Substitutions in a Two-Helix Binder for a Nucleotidyltransferase Domain

How does a small helical protein hold a surface that is greasy in the middle and charged around the edge? That is the problem posed by this site on the polymerase beta nucleotidyltransferase domain-containing protein from a Spirochaetota bacterium. Oily and aromatic side chains need to be covered, while the acidic groups around them need partners of opposite charge. The binder is a minibinder of 63 residues. Everything said here about structure and binding is inferred by computation; none of it has been observed in an experiment.

Target sequence: MSVDFGVDMKKVREFLKGKTEKRRLLLDERYERACRDFESIAGRVADELNPVRIYQWGSLLDRRRFSEISDIDIAVEGLNGPEEYFRTVGIAMDISSLPVDVVEMEKIPSDIADRIRKKGRIVYERKDQ
Starting binder sequence: SARAEYELNLRRARRLYEQQQARIIRKRRGKTPEEVEQEFEELEAFFAPKLAELLERFEEKTQ

Computed backbone of the complex, before any changes:
Amino acid sequence: MSVDFGVDMKKVREFLKGKTEKRRLLLDERYERACRDFESIAGRVADELNPVRIYQWGSLLDRRRFSEISDIDIAVEGLNGPEEYFRTVGIAMDISSLPVDVVEMEKIPSDIADRIRKKGRIVYERKDQ
Amino acid sequence: SARAEYELNLRRARRLYEQQQARIIRKRRGKTPEEVEQEFEELEAFFAPKLAELLERFEEKTQ
Repeated sequence: MSVDFGVDMKKVREFLKGKTEKRRLLLDERYERACRDFESIAGRVADELNPVRIYQWGSLLDRRRFSEISDIDIAVEGLNGPEEYFRTVGIAMDISSLPVDVVEMEKIPSDIADRIRKKGRIVYERKDQ
Repeated sequence: SARAEYELNLRRARRLYEQQQARIIRKRRGKTPEEVEQEFEELEAFFAPKLAELLERFEEKTQ
């Protein structure tokens, strides 16, 4: 450490760059895990419950919105009763250690449901036959 | 069985309820105590009718 002739700014910049890059990599890893977990949850819910639709929404849609406190946001259309809702929750919690937020499209305010339909991504849609 | 399914869903509901309580606490920054209390009240209002319906449907299956 060179203290008599001022701070070695090259070493300081390298330390700060390393710390910033490590935090970015950890956030990238959390985002990728959240995306994988979402796909697994959606696949299992589709297989076991065959709902009308499953949507991805919220911060998973845009990596730049995803943070260390972000939930896995799942919207489902066509669940039958509270048993299927809690079974969906169980599937999500068994697959992921990240916080999950399961919403029923029929039971949220209509403006929120419309926003999910407009800006969300359909990841499963039940076939007519 | 109907009882086994009901008990499993109660455990799922409990886990979710606890997760949502923790979420309210985790996201409290910038909120007044009154706003936080309102969120807890809304959480209770979300769960109460679901739990009541879950019990009612279980009782219908076992009578």

On the target, the greasy part of the site includes P82, Y85, F86, V89 and M93. Acidic residues lie around it: D71, E83, D94, D101 and E104. Two basic residues, R87 and K107, are also near. The binder meets this surface with two helices, called helix 1 and helix 2 below. Each variant is compared with the parent sequence, meaning the best design so far, which at first is the starting sequence.

1. Is the predicted binding of the binder to the target lower or higher after R15Y + F46L? Lower, by a large margin. On helix 1, the binder's R15 packs against the target's M93 and forms a salt bridge with D94; Y15 keeps M93 but loses the salt bridge. On helix 2, F46 packs on the target's Y85, and L46 makes no lasting contact. A likely reason is that tyrosine has no positive charge to offer D94, though the loss at position 46 may matter as much. The pair cannot be split, and the parent sequence is unchanged.

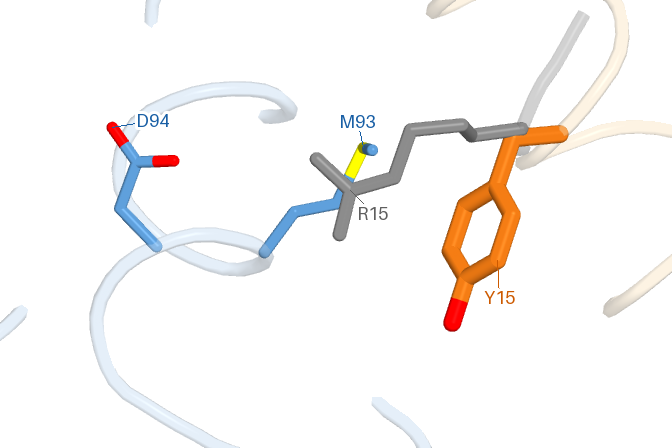
Close-up of R15Y with target residues M93 and D94; the old side chain is gray, the new one orange and the target's residues blue. In every panel, a dashed line is a polar contact in that particular model; some don't hold up in repeat predictions, and the text doesn't count them.

2. Is the interaction with the target likely to be reinforced by N9Q + F46M? No, it is predicted to be badly undermined. In the parent sequence, N9 on helix 1 packs on the target's F86, and F46 on helix 2 packs on Y85. The model does not place either new side chain reliably, so there are no new contacts to read. Methionine lacks the aromatic ring of phenylalanine, which may cost something beside Y85, but the share of each substitution is unknown. Neither is carried forward.

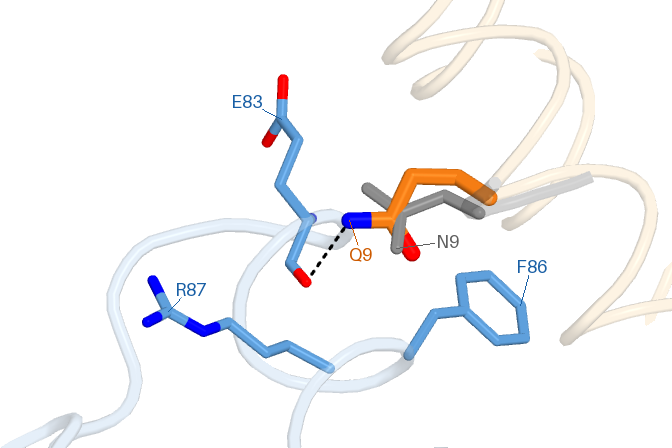
Close-up of N9Q with target residues E83, F86 and R87.

3. In what direction, if any, would L54A move binding to the target? Downward, and far, according to the prediction. L54 is on helix 2, where it packs against the target's P82, E83 and F86. The model gives no trustworthy position for A54. Since this substitution is made alone, the loss belongs to it, and the probable cause is size: alanine is too small to cover the greasy surface that leucine covers. The parent sequence keeps L54.

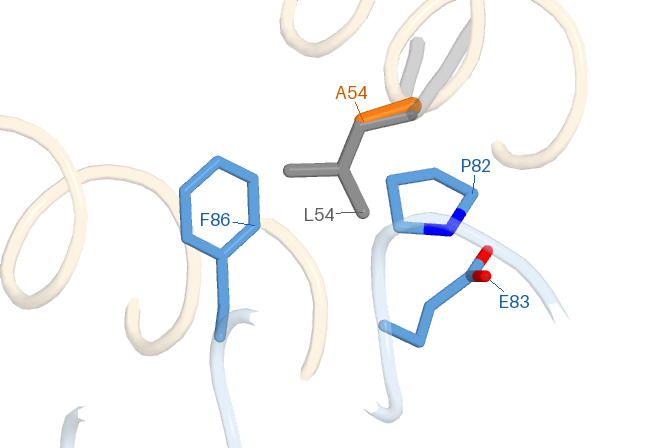
Close-up of L54A with target residues P82, E83 and F86.

4. Would you keep the R15Y + L16S variant or drop it? Drop it; predicted binding suffers heavily. As before, Y15 holds on to the target's M93 and gives up the salt bridge with D94. Next to it on helix 1, L16 packs on Y85, V89 and M93, whereas S16 packs only on V89 and hydrogen-bonds to Y85. The binder's Q19 also loses its packing on M93 and P99 and its hydrogen bond to the backbone of V100, while R23 gains packing on D101. Small, polar serine probably suits this oily patch poorly, but R15Y shares the blame to an unknown degree. The parent sequence stands.

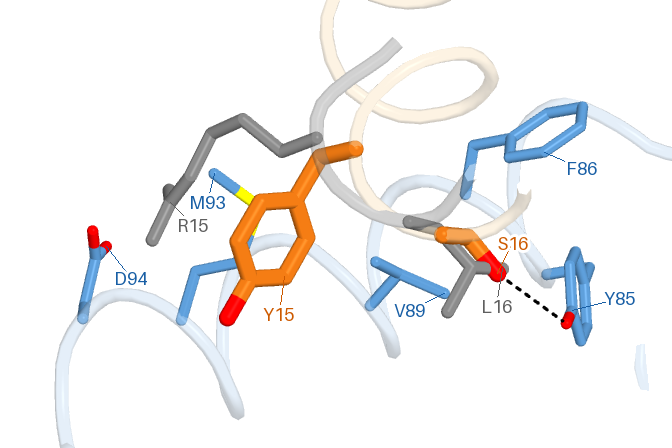
Close-up of L16S and R15Y with target residues Y85, F86, V89, M93 and D94.

5. Is the F46G variant worse at binding than the parent sequence? Yes, it is predicted to be worse. This time position 46 is changed alone. The packing of F46 on the target's Y85 disappears, as glycine has no side chain to replace it. Elsewhere on helix 2, F47 loses its packing on F86 and K50 its salt bridge with E104. There are gains, with E5 packing on E83 and E53 forming a salt bridge with K107, but they do not appear to make up for the missing ring. F46 stays.

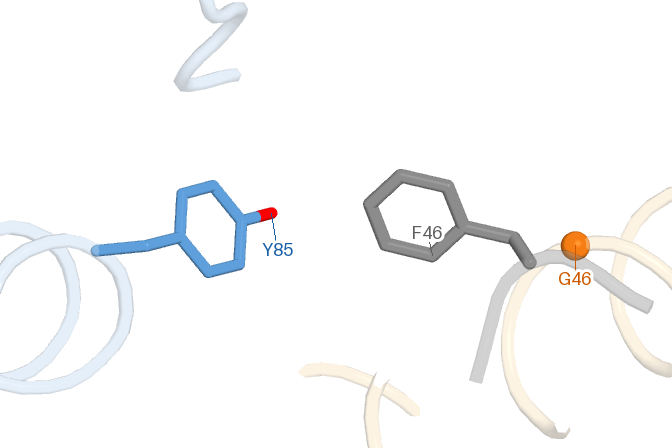
Close-up of F46G with target residue Y85.

6. Is predicted binding lower or higher after R12N? Higher. R12, on helix 1, packs against the target's F86, R87 and G90. N12 still packs on F86 and G90, adds a hydrogen bond to the backbone of F86, and leaves R87. The binder's R15 gains a hydrogen bond to the backbone of M93 and N9 gains packing on E83, while L16 loses M93. One plausible reason is that a neutral side chain no longer sets a positive charge beside the positive R87. R12N is carried forward, so the parent sequence now has N12.

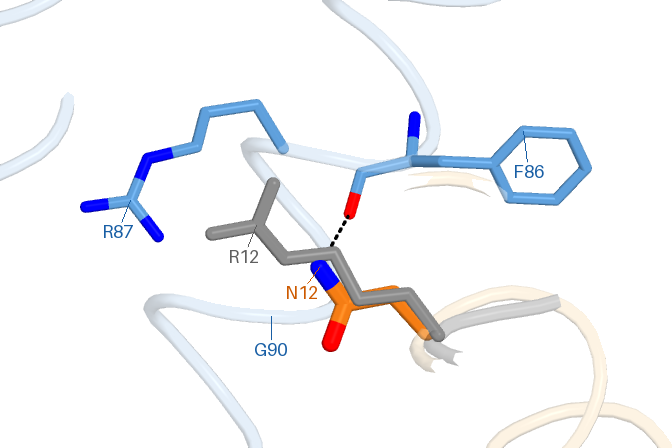
Close-up of R12N with target residues F86, R87 and G90.

7. Is the interaction with the target likely to be reinforced by R26M + K50H? No, it is likely left as is, by prediction. R26, toward the far end of helix 1, has only slight contact with the target's I69, D71 and P99; M26 packs on I69. On helix 2, K50 packs on Y85 and F86, forms a salt bridge with E104 and lies near the like-charged K107. H50 keeps the packing and exchanges the salt bridge for a hydrogen bond to E104. Histidine, being both aromatic and polar, can plausibly serve both kinds of neighbor. The parent sequence is retained.

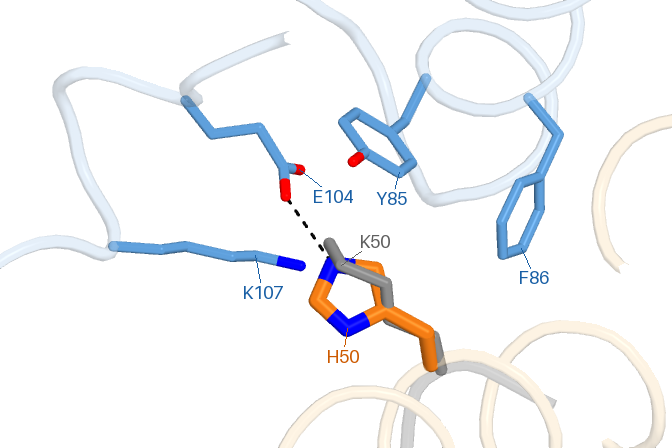
Close-up of K50H with target residues Y85, F86, E104 and K107.

8. In what direction, if any, would N9D move binding to the target? No clear direction; the prediction stays put. In the current parent sequence, N9 packs on the target's E83 and F86. D9 still packs on E83, loses F86, and forms a salt bridge with R87. The attraction between opposite charges may pay for the lost contact with the ring, leaving little net change. N9 remains in the parent sequence.

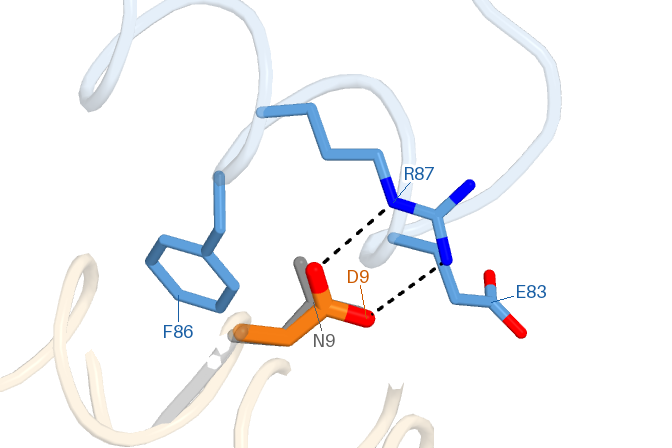
Close-up of N9D with target residues E83, F86 and R87.

9. Would you keep the L51F + E53Q variant or drop it? Drop it; predicted binding suffers greatly. Both positions are on helix 2. L51 packs on the target's F86, but F51 finds no stable contact, perhaps because the bulkier ring does not fit where leucine did. Q53 packs on P82 just as E53 does. Farther away, N9 loses its packing on F86 and K61 its salt bridge with E83. The two substitutions arrive together, so neither can be blamed alone, and both are left behind.

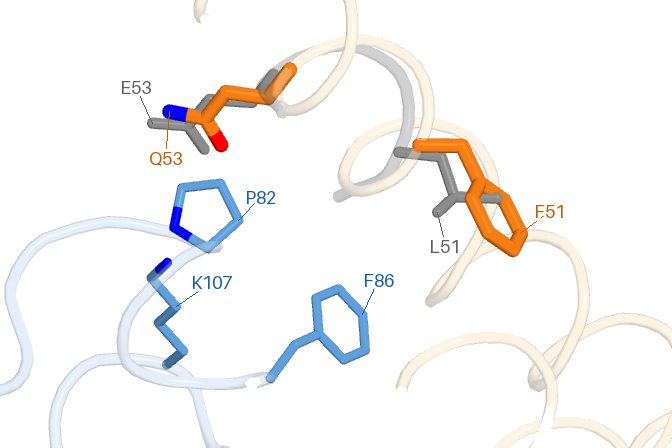
Close-up of E53Q and L51F with target residues P82, F86 and K107.

10. Is the L16R + K50A variant worse at binding than the parent sequence? Yes, much worse, according to the prediction. L16 on helix 1 packs on the target's Y85 and V89. K50 on helix 2 packs on Y85 and F86 and has its salt bridge with E104. Neither replacement is placed with confidence, so the new contacts cannot be described. A charged arginine is a doubtful partner for the oily V89, but alanine also takes away the lysine's charge and length, and the effects are not separable. The parent sequence is kept.

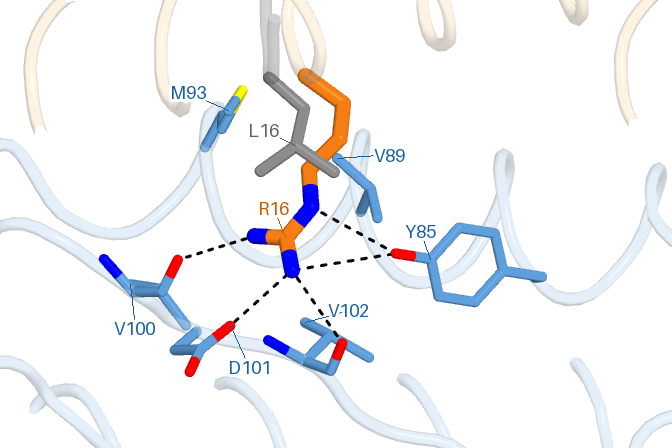
Close-up of L16R with target residues Y85, V89, M93, V100, D101 and V102.

11. Is predicted binding lower or higher after E5Y + A13V? Lower, and by a lot. Both residues are on helix 1. E5 has only a faint contact with the target's E83, while A13 packs on F86. The model settles on no dependable position for Y5 or V13. Valine is bulkier than alanine and might crowd the helix against F86, but that is a guess, and E5Y could be responsible instead. Neither substitution is carried forward.

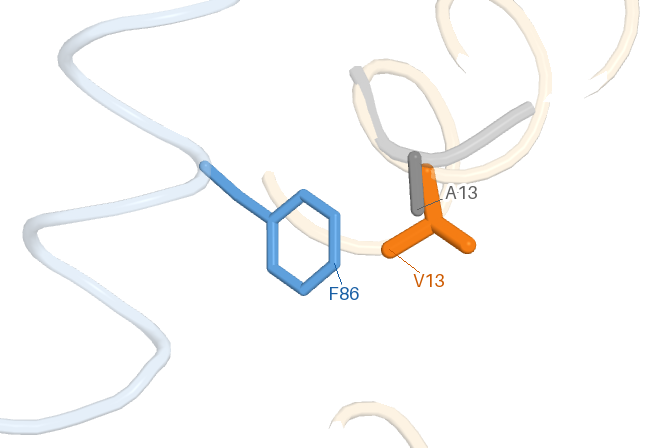
Close-up of A13V with target residue F86.

12. Is the interaction with the target likely to be reinforced by R26K + K27T? No, it is predicted to remain about as it was. These neighbors lie toward the end of helix 1. R26 makes only light contact with the target's I69, D71 and P99, and K27 packs on I69; K26 and T27 have no steady contact at all. The binder's R23 also stops packing on D71. The simplest reading is that these contacts contribute little in this parent sequence, which stays unchanged.

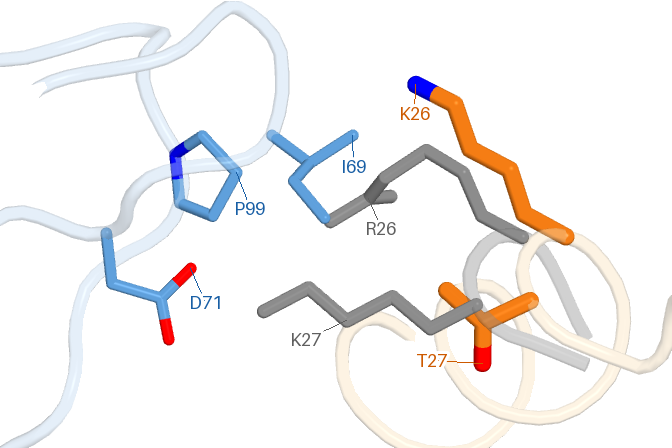
Close-up of R26K and K27T with target residues I69, D71 and P99.

13. In what direction, if any, would F46L + R57E move binding to the target? Sharply downward, by prediction. Again L46 has no steady contact where F46 packs on the target's Y85. R57, also on helix 2, packs on P82 and E83 and forms a salt bridge with E83. E57 still packs on P82 and hydrogen-bonds to the backbone of E83, but its negative charge now sits near that of E83, which probably repels it. E5 also comes close to E83, E53 gains a salt bridge with K107, and L51 loses F86. The two substitutions cannot be weighed separately, and the parent sequence holds.

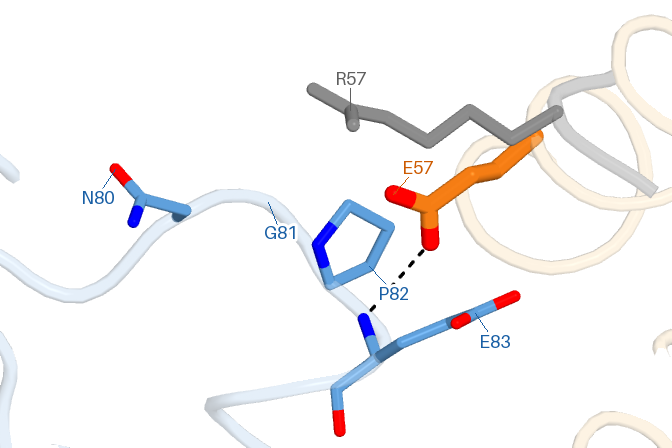
Close-up of R57E with target residues N80, G81, P82 and E83.

14. Would you keep the E53N variant or drop it? Drop it; predicted binding suffers severely. On helix 2, E53 packs on the target's P82, and N53 does the same. The only other recorded change is that the binder's L51 no longer packs on F86. These contacts do not explain so large a loss, and it is better to leave the cause open than to invent one. E53 stays in the parent sequence.

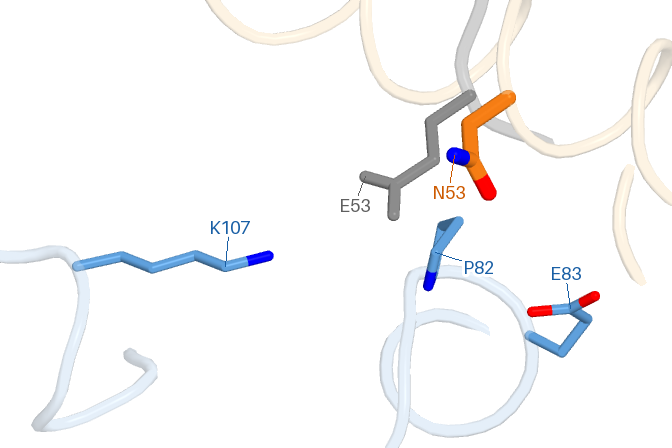
Close-up of E53N with target residues P82, E83 and K107.

15. Is the R23N + R57I variant worse at binding than the parent sequence? No, the two are predicted to be comparable. R23 on helix 1 packs on the target's D71 and forms a salt bridge with it; N23 touches D71 and P99 only lightly. On helix 2, I57 keeps the packing of R57 on P82 and E83 but not the salt bridge with E83. K27 gains a salt bridge with D71, which may stand in for the charge lost at position 23. E5 moves near the like-charged E83, and L51 loses F86. The parent sequence does not change.

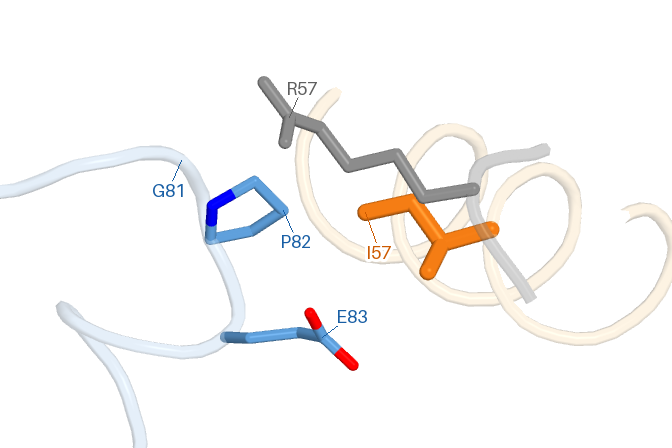
Close-up of R57I with target residues G81, P82 and E83.

16. Is predicted binding lower or higher after N9L + P49D? Higher. N9 on helix 1 packs on the target's E83 and F86; L9 packs on both and on R87 as well. Position 49, on helix 2, has no steady contact before or after. The binder's R26 gains packing on P99 and K27 a salt bridge with D71, while L51 and L54 lose F86. Greasy leucine is a natural neighbor for the ring of F86, which may account for some of the gain, though P49D cannot be ruled out as a contributor. Both are carried forward, so the parent sequence now has L9, N12 and D49.

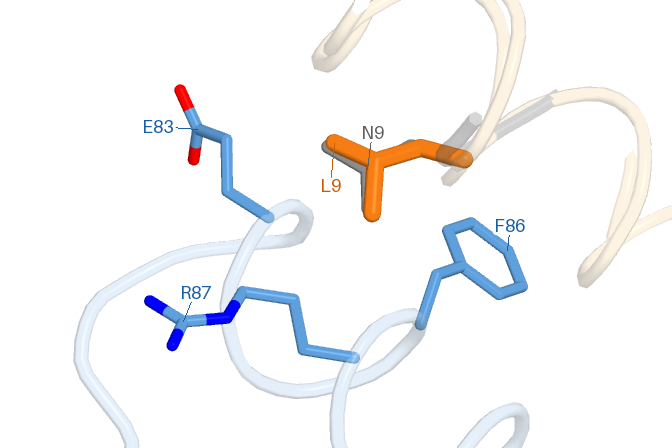
Close-up of N9L with target residues E83, F86 and R87.

17. Is the interaction with the target likely to be reinforced by L9N + K50Q? No, it is predicted to be undermined. The first substitution restores the original asparagine at position 9, which packs on the target's E83 and F86 but not on R87. On helix 2, Q50 packs on F86 alone, losing Y85 and the salt bridge with E104. Glutamine carries no charge to pair with E104, a possible part of the cost, but L9N may weigh just as much. The parent sequence keeps L9 and K50.

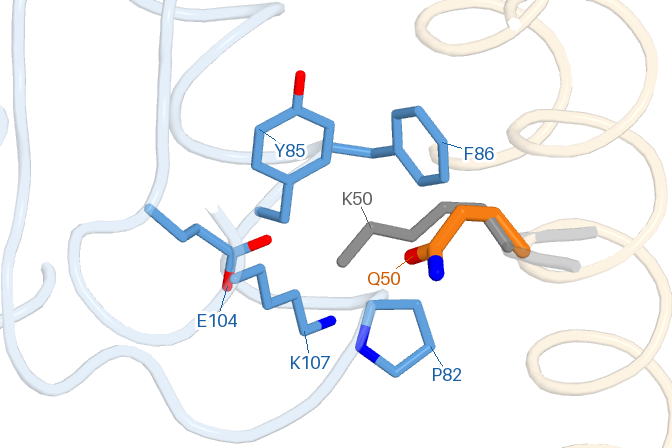
Close-up of K50Q with target residues P82, Y85, F86, E104 and K107.

18. In what direction, if any, would L16Y + R23I move binding to the target? No direction; it is predicted to stay put, despite many changed contacts. Both residues are on helix 1. L16 packs on the target's Y85 and V89; Y16 adds packing on M93 and V100 and hydrogen bonds to D101 and to the backbone of V102. R23 gives up its salt bridges with D71 and D101, and I23 packs on P99 instead. L51 and L54 regain F86, but N12 loses its packing there, R15 its hydrogen bond to the backbone of M93, and Q19 its packing on M93. Tyrosine, both aromatic and polar, may offset the charge lost at position 23. The parent sequence remains.

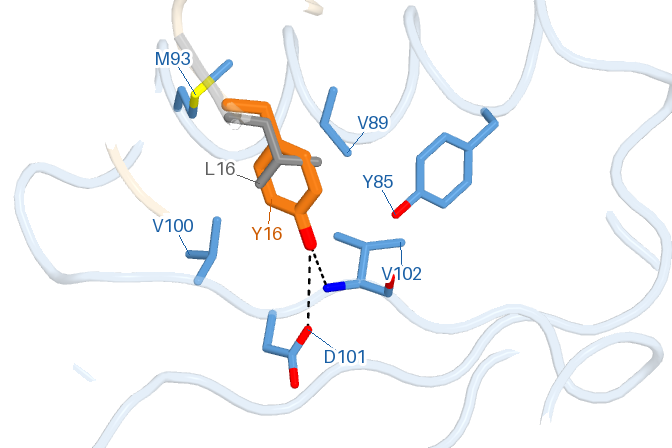
Close-up of L16Y with target residues Y85, V89, M93, V100, D101 and V102.

19. Would you keep the K50M variant or drop it? Either way; predicted binding doesn't shift. K50, on helix 2, packs on the target's Y85 and F86, pairs with E104 and lies near K107. M50 packs on Y85, F86 and also P82, but has no charge for E104. L51 regains its packing on F86. Greasy contact seems able to compensate for the lost salt bridge here. With no gain predicted, the parent sequence stands as it was.

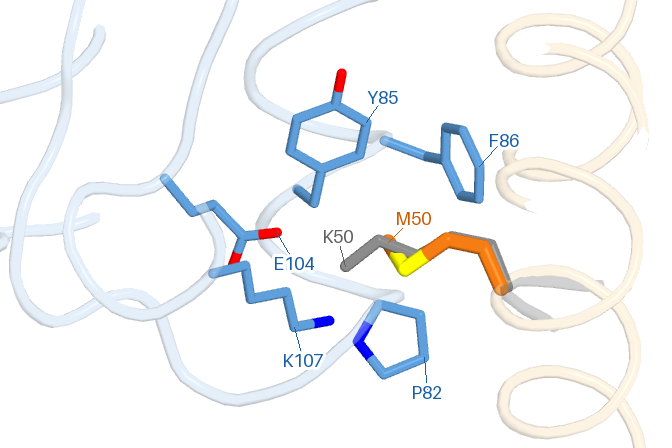
Close-up of K50M with target residues P82, Y85, F86, E104 and K107.

The best design overall is therefore the starting sequence with R12N, N9L and P49D, and it is predicted to bind far better than the start.

Final binder sequence: SARAEYELLLRNARRLYEQQQARIIRKRRGKTPEEVEQEFEELEAFFADKLAELLERFEEKTQ

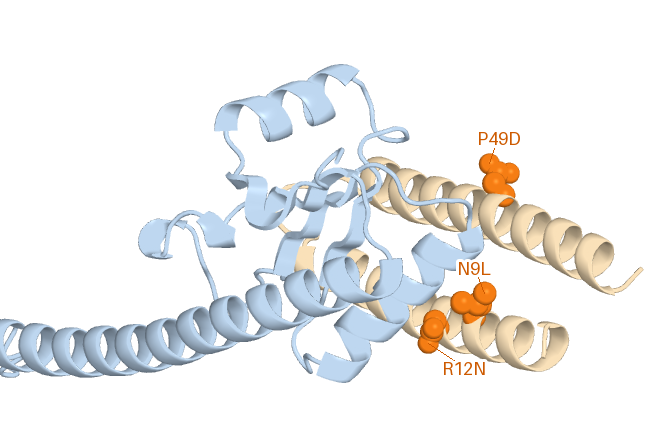
The whole final complex, with the target pale blue, the binder pale orange and the side chains that differ from the start shown as orange spheres.

What, then, does this target want from a binder? The predictions favor greasy side chains of the right size over the middle of the site. Position 54 calls for leucine against P82 and E83, since alanine alone is predicted to be very costly. Position 46 calls for phenylalanine against Y85: glycine alone is worse, and leucine and methionine appear only in pairs that fare badly. Position 16 suits leucine, and perhaps tyrosine, facing Y85 and V89; serine and arginine both occur in variants that do far worse.

Near F86 and R87, position 12 favors a small, neutral, polar side chain over arginine, the clearest single gain. Position 9 seems to favor leucine, although that gain came with P49D, whose own effect is unknown.

Around the rim, charge should oppose charge. R15 beside D94 is worth keeping, though tyrosine there was tried only in company. At position 57, arginine or isoleucine seems acceptable, while an acid facing E83 is best avoided. Position 50 accepts lysine or methionine, and probably histidine, all of which pack on Y85 and F86; alanine and glutamine are doubtful. Positions 23, 26 and 27 look forgiving, at least in the pairs tried.

Finally, E53 should be left alone even though its contacts do not say why, and bulkier side chains at positions 13 and 51 are a risk, with the caveat that each was tried only alongside another substitution.